The target is a carrier domain-containing protein from Bacillus, possibly just one domain of it.

Target sequence: MLAKRIEEFIKDEVFMEESIDTIPGDLDLITTGVLNSLSVMKLIGYVEGLKNVKFKEEEIVIDNFSSINKVVEFINKQ

Starting nanobody, numbered sequentially along the chain: QVQLQESGGGLVQAGGSLRLSCAASGRTFGLDTMGWFRQAPGKEREFVTAIQWSGGRTNYADSVKGRFTISRDNAKNTAYLQMNSLKPEDTAVYYCAGLFSSTDSPSSLRMYWGQGTQVTVSS

Co-folded model of the target and the binder:
């Protein structure tokens, strides 16, 4: 359920006018260009809203947000 | 290594304007993106806006579109947030955020936060 919420957020921010099937959970969103730095910043804000927690500066490294699976793993460790 | 200093917050009447600044220091290379988040009492921190340093592309939260404008001065490593038509709902601590890399790889980006500046909009 959490992974699906992350996927839908990414679809809304990146593919607003296109119908996209599933985004693979291990797809590297950064190196493929699916997310740029603006959309990653927005994703970080969304994730903090889901958990109602403030991430520490050292824990917000873009590599932790480079795929849906990594974002889910990062959230679950909080 | 990277420090972000916000300034320009304060108390303003509804309908008024404020301009925030966020200056980066300690390291001038690798700056990729700067932006603002805000946190009101009892609420989670939320994205407000960001600007890419190269090319100046922007993104805004729906709640501030048309009222807030982000800009940058590359020479000063400073971003500015012009906040117009302020509402009591905009009351929050505003945190500057910056993405910096040690290489040209996007995966090496780290986010740094400022200390926050209070914006209070009274009715």
């Amino acid at each position: 359920m959490l992974a699906k919420r992350i996927e839908e957020f990414i679809k809304d921010e990146v593919f607003m006018e296109e119908s996209i099937d599933t985004i693979p959970g291990d797809l590297d969103l950064i190196t493929t260009g699916v997310l740029n730095s603006l959309s990653v910043m927005k994703l970080i804000g969304y994730v903090e809203g889901l958990k109602n927690v403030k991430f520490k500066e050292e824990e917000i490294v873009i590599d932790n947000f480079s795929s849906i699976n990594k974002v889910v793993e990062f959230i679950n460790k909080q | 290594q990277v420090q972000l200093q916000e300034s320009g917050g304060g108390l303003v009447q509804a309908g008024g304007s404020l301009r925030l600044s966020c200056a980066a220091s300690g390291r001038t290379f690798g700056l990729d993106t700067m932006g603002w988040f805000r946190q009101a009492p009892g609420k989670e921190r939320e994205f407000v806006t960001a600007i890419q340093w190269s090319g100046g592309r922007t993104n805004y939260a729906d709640s501030v579109k048309g009222r807030f404008t982000i800009s940058r001065d590359n020479a000063k490593n400073t971003a500015y947030l012009q906040m117009n038509s302020l509402k009591p709902e905009d009351t929050a601590v505003y945190y500057c955020a910056g993405l910096f890399s040690s290489t040209d790889s996007p995966s090496s980006l780290r986010m740094y936060w400022g200390q926050g500046t209070q914006v209070t909009v009274s009715s």

Every structure and every effect described here comes from a computer prediction, and none has been measured.

## Trial 1: M111I

In the binder's CDR3, M111 lies against the target's M41 and I44. Swapping it for isoleucine is favored by the calculation, and M111I joins the running best.

I111 keeps target I44, trades M41 for I60, and makes a backbone hydrogen bond with target E58. Binder F37 and A97 pick up target I44 and M41 respectively, though binder N59 loses its hydrogen bond to target K42. A compact, branched side chain probably lets this hydrophobic patch settle together.

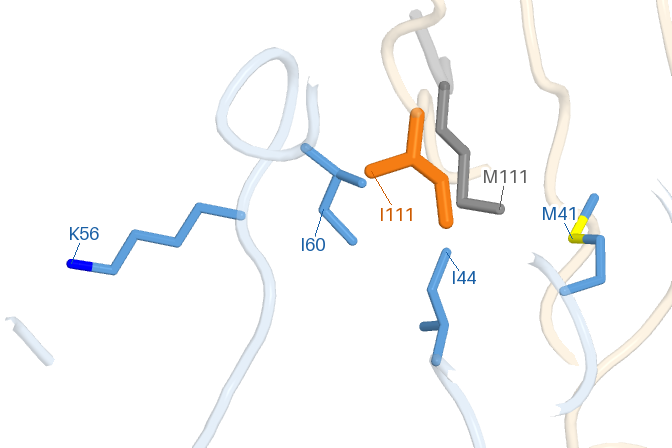
M111I beside target M41, I44, K56 and I60, with the old side chain in gray, the new one in orange and target residues in blue. Throughout, dashed lines are the polar contacts of just the one model drawn; a bond that most other predictions lack is treated as absent in the text.

## Trial 2: I111F

Binder I111, resting on target I44 and I60, becomes phenylalanine. The variant ranks lower, so isoleucine stays.

The ring reaches target M41 as well, but the binder's framework residues F37, E44 and F47 each lose a packing contact. The extra bulk may push neighboring surfaces apart.

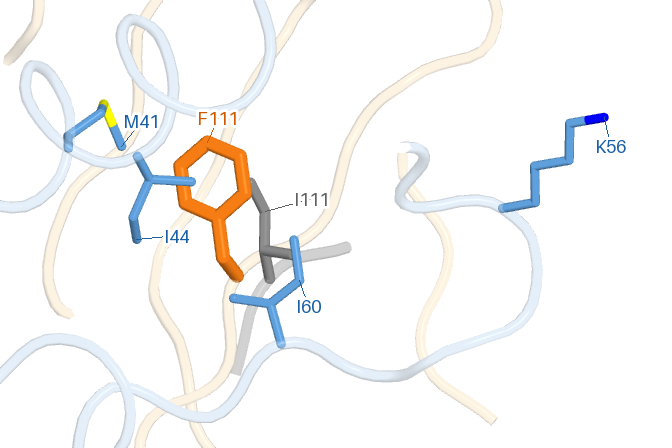
I111F with target M41, I44, K56 and I60.

## Trial 3: L109A and R110G

Binder L109 packs against target I62 and shares a backbone hydrogen bond with it, while binder R110 only grazes target E58, I60 and V61. Together, L109A and R110G come out far behind in the prediction.

A109 keeps both links to I62, but binder F37, F47 and N59 lose packing. Less hydrophobic bulk and a floppier loop are both plausible causes, and the pairing cannot separate them.

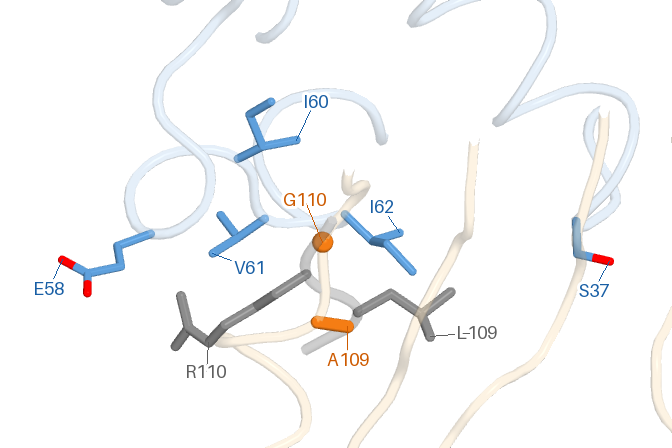
L109A and R110G with target S37, E58, I60, V61 and I62.

## Trial 4: R110K and Y112H

These swaps replace the binder's loosely engaged R110 and its Y112, which leans on target E58. The predicted effect is negative, and neither is kept.

Both new side chains pack on target E57, while binder A97 loses target M41. Lysine preserves the positive charge near these glutamates, and the contacts offer no clear reason for the drop.

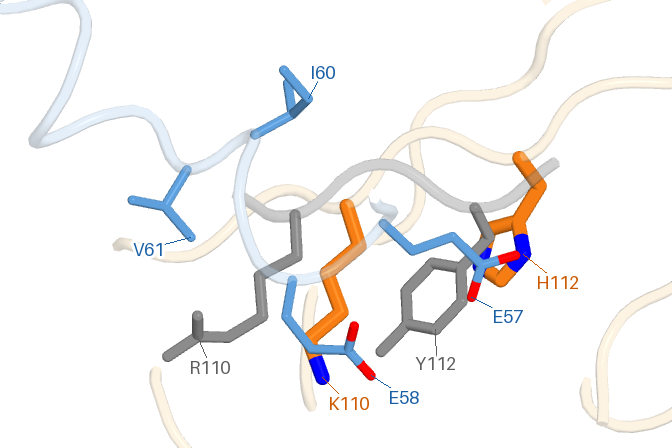
R110K and Y112H with target E57, E58, I60 and V61.

## Trial 5: S107G

Binder S107 just brushes target I62 and D63. With glycine there, the design is predicted to bind more weakly.

G107 still skims I62, but nearby binder L109 loses its backbone hydrogen bond to that residue. Glycine's freedom may loosen this stretch of CDR3.

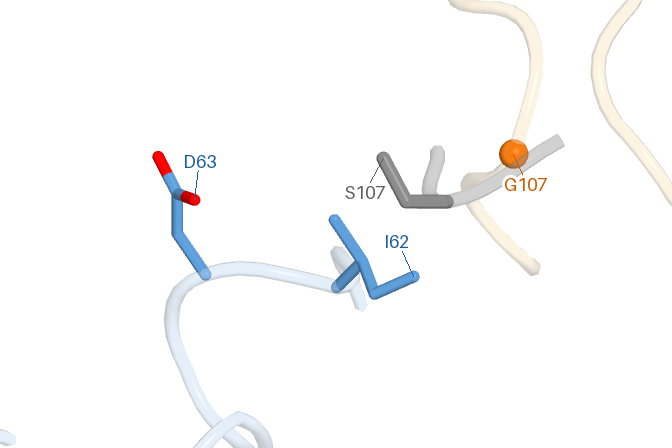
S107G near target I62 and D63.

## Trial 6: L99V and L109K

Two CDR3 leucines change: L99, which sits on target S37 and M41, and L109, which holds target I62. The pair is strongly disfavored by the calculation.

The model cannot place this binder with confidence, so there are no new contacts to read. Valine shortens one hydrophobic side chain and lysine brings a charge to a greasy surface, and either could be responsible.

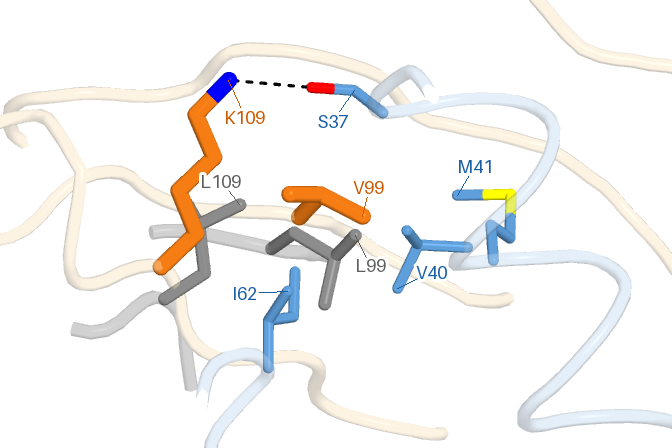
L99V and L109K with target S37, V40, M41 and I62.

## Trial 7: T33A

In the binder's CDR1, T33 hydrogen-bonds to target S37 and packs against target M41. The swap to alanine ranks lower and is set aside.

A33 hardly reaches either residue, and binder D32 and Q52 lose their own hydrogen bonds to S37. In this version of the binder, threonine seems to support a small polar network.

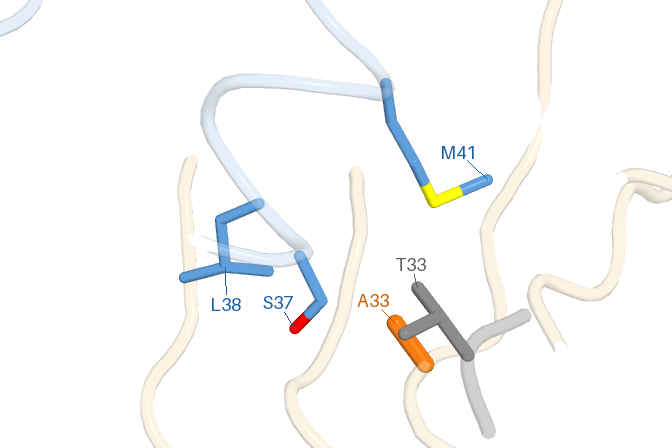
T33A with target S37, L38 and M41.

## Trial 8: Q52N

Binder Q52, in CDR2, also hydrogen-bonds to target S37, and it lies against target L38. Asparagine comes out far behind in the prediction.

The new side chain loses the hydrogen bond and only glances off L38, while binder F37 and A97 lose packing. The amide is the same but one carbon shorter, so reach is the likely problem.

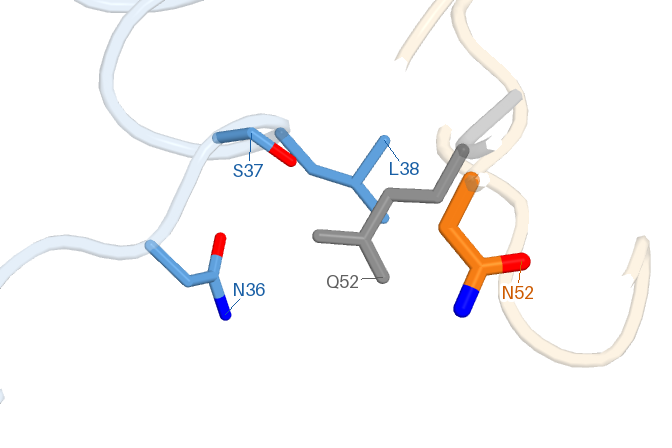
Q52N with target N36, S37 and L38.

## Trial 9: T33Q and A50L

Binder T33 touches target S37 and M41, and binder A50 also sits against M41. Enlarging them with T33Q and A50L ranks far lower.

No reliable arrangement of the complex emerges. Crowding around M41 is a reasonable guess, though neither swap can be singled out.

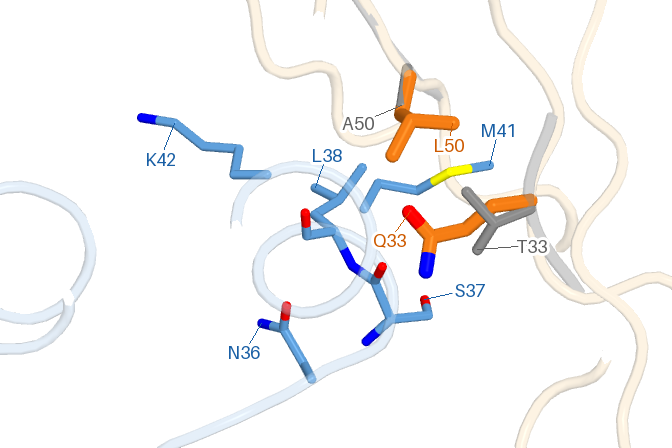
T33Q and A50L, laid onto the earlier design's pose, with target N36, S37, L38, M41 and K42.

## Trial 10: R57Q, A97V and L99R

Binder R57 sits at the fringe of target N36 and L38. Binder A97 packs on target M41, and binder L99 on both S37 and M41. With all three swapped, the design is predicted to bind much more weakly.

Its placement is too uncertain to show contacts. Arginine's charge beside M41 is one suspect and valine's added bulk another, and R57Q may also contribute.

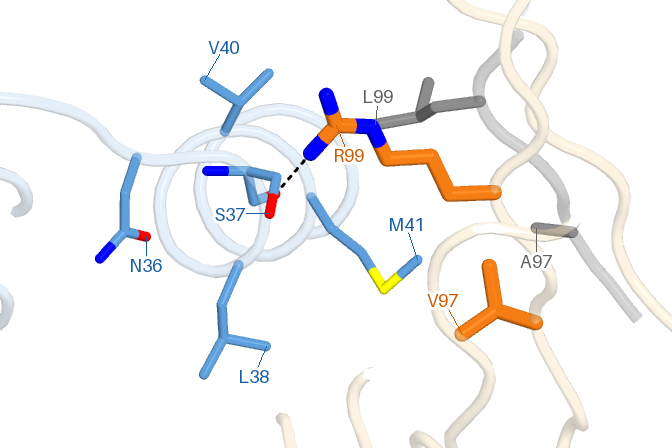
A97V and L99R with target N36, S37, L38, V40 and M41.

## Trial 11: Q52E and S101F

Binder Q52 contacts target S37 and L38, whereas S101 in CDR3 has no stable partner on the target. The combination of Q52E and S101F comes out ahead in the prediction, and both enter the running best.

Binder E52 has glutamine's length and keeps its contacts. F101 spreads over target I30, N36, S37 and V40, and binder T103 now meets I30 too. Binder L109 gives up its backbone hydrogen bond but gains target I60 and V61. The ring's new hydrophobic coverage is an appealing explanation, although neither swap is tested alone.

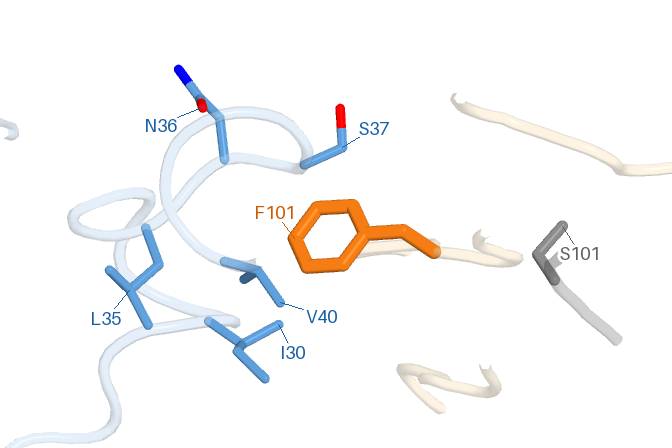
S101F with target I30, L35, N36, S37 and V40, the old binder laid onto the new pose.

## Trial 12: P106G

Binder P106 makes no lasting contact with the target. Replacing it with glycine is disfavored by the calculation, so proline remains.

G106 finds no partner either. Binder S107 gains target I62, but binder F101 slips off target V40. Proline's stiffness may help hold the loop's other side chains in place.

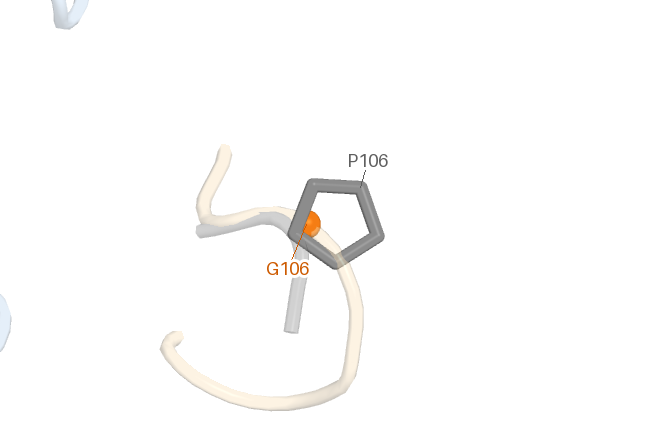
P106G, with no target residue close enough to be drawn.

## Trial 13: T33A, S108L and R110Q

Binder T33 contacts target S37 and M41, and binder S108 skims target I62. Binder R110 now packs on target E57 and hydrogen-bonds to its backbone. The predicted effect of the three swaps is positive, and all pass into the running best.

A33, L108 and Q110 touch the target only faintly. Binder F101 adds target L35, while binder D32 loses its hydrogen bond to S37 and binder A97 loses M41. These contacts do little to explain the gain. T33A ranked lower alone in trial 7, so either its companions outweigh a cost or the altered interface depends less on threonine.

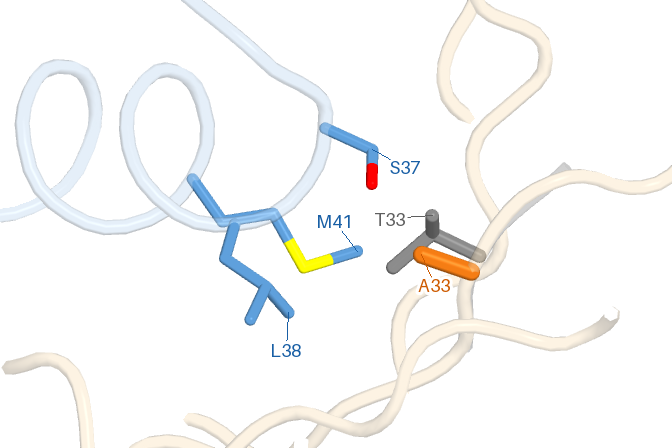
T33A with target S37, L38 and M41.

## Trial 14: L109M

Binder L109 now nestles among target I30, V40, I60, V61, I62 and F65. Methionine in its place ranks lower, and leucine is retained.

M109 keeps these neighbors except I30. Leucine's branched end probably fills the pocket better than an unbranched, flexible chain.

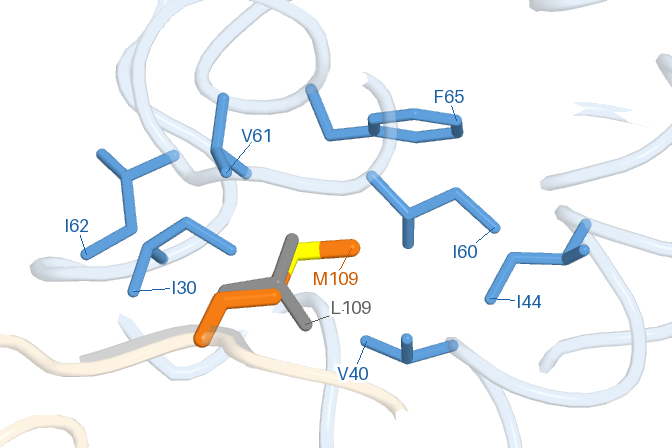
L109M among target I30, V40, I44, I60, V61, I62 and F65.

## Trial 15: D32Y, A50G and L108P

All three binder residues make only light contact: D32 with target S37, A50 with target L38 and M41, and L108 with target I62. The triple swap is heavily disfavored by the calculation.

The prediction settles on no trustworthy pose. Tyrosine adds bulk, while glycine and proline change how the backbone can bend, so any of them might disturb the binding surface.

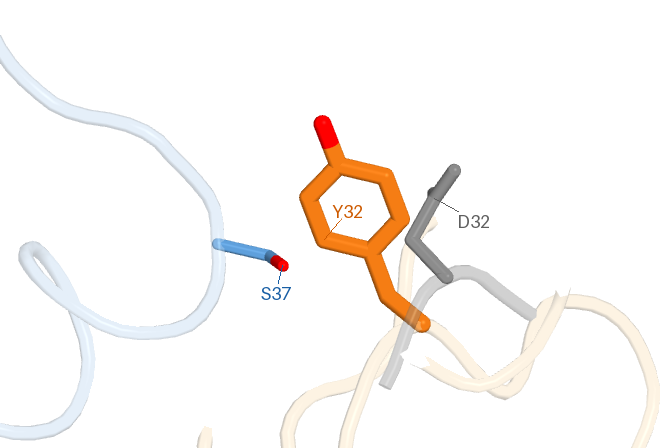
D32Y beside target S37.

## Trial 16: D32S

Binder D32, at the edge of target S37, changes alone to serine. This variant comes out far behind in the prediction.

S32 hydrogen-bonds to S37 through both backbone and side chain, yet the binder's F37, R45 and F47 lose packing on target I44, K54 and M41 respectively. The new bonds may come with a shift that loosens the framework's hold, or aspartate's charge may matter in a way the contacts do not show.

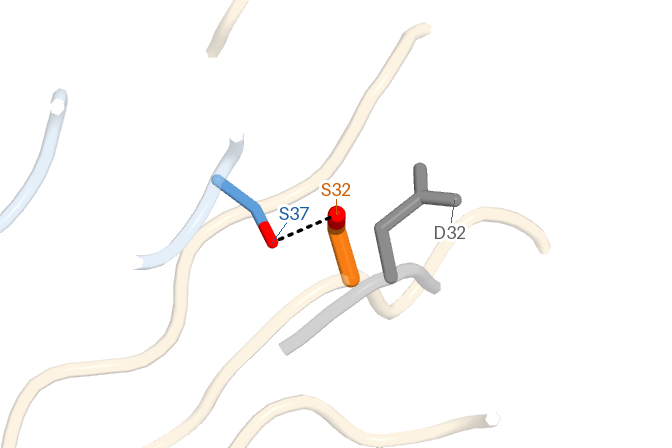
D32S beside target S37.

## Trial 17: N59T and L109F

Binder N59 packs against and hydrogen-bonds to target K42, and binder L109 fills the pocket between target I30 and F65. With N59T and L109F, the design is predicted to bind far more weakly, so the running best stands.

T59 preserves the K42 contacts and adds target L38. F109 keeps only target I30 and I62, and binder F101 loses target I30 and L35. The ring looks too large for the pocket, though a cost from N59T cannot be excluded.

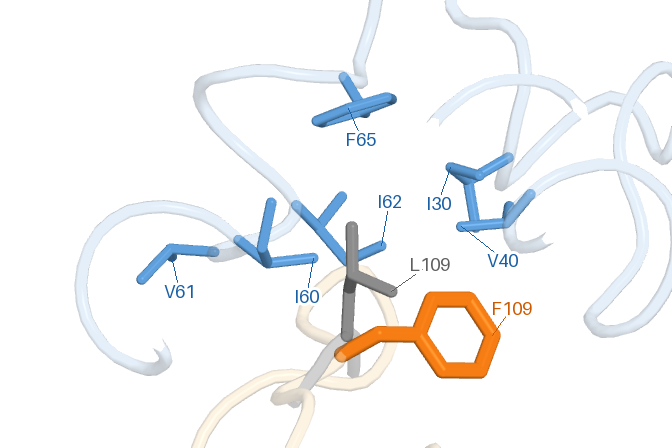
L109F with target I30, V40, I60, V61, I62 and F65.

## The resulting design

The best design overall comes from trial 13 and carries T33A, Q52E, S101F, S108L, R110Q and M111I. It ranks far higher than the starting nanobody, and its interface is predicted with confidence.

Final sequence: QVQLQESGGGLVQAGGSLRLSCAASGRTFGLDAMGWFRQAPGKEREFVTAIEWSGGRTNYADSVKGRFTISRDNAKNTAYLQMNSLKPEDTAVYYCAGLFFSTDSPSLLQIYWGQGTQVTVSS

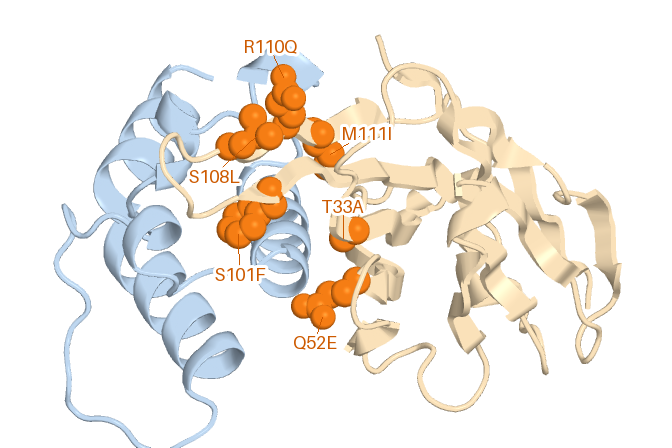
The whole complex, with the target in pale blue, the binder in pale orange and side chains that differ from the start as orange spheres.

## What this target wants

The predictions favor closely fitted hydrophobic side chains in CDR3. Binder L109 occupies the pocket formed by target I30, V40, I60, V61, I62 and F65, with binder I111 alongside on I60. Leucine outranks methionine at 109, and isoleucine outranks both methionine and phenylalanine at 111. Binder L99 covers target S37, V40 and M41, while the ring of F101 extends the interface to target I30 and L35.

The framework carries much of the rest. The binder's aromatic F37, F47 and W113 cover the target helix running from M41 to G45. Around them, binder R45 forms a salt bridge with target E48, and binder Q39 and N59 hydrogen-bond to target K54 and K42 respectively. Binder position 52, beside target L38, appears to need the reach of glutamine or glutamate.

The calculations also favor keeping binder D32 and avoiding glycine at 106 and 107, even though those residues have little direct contact. With less certainty, because the swaps came in groups, they argue against positive charge at binder 99 or 109, a ring at 109, and extra bulk facing target M41. Above all, they favor side chains that fit without costing the packing around them.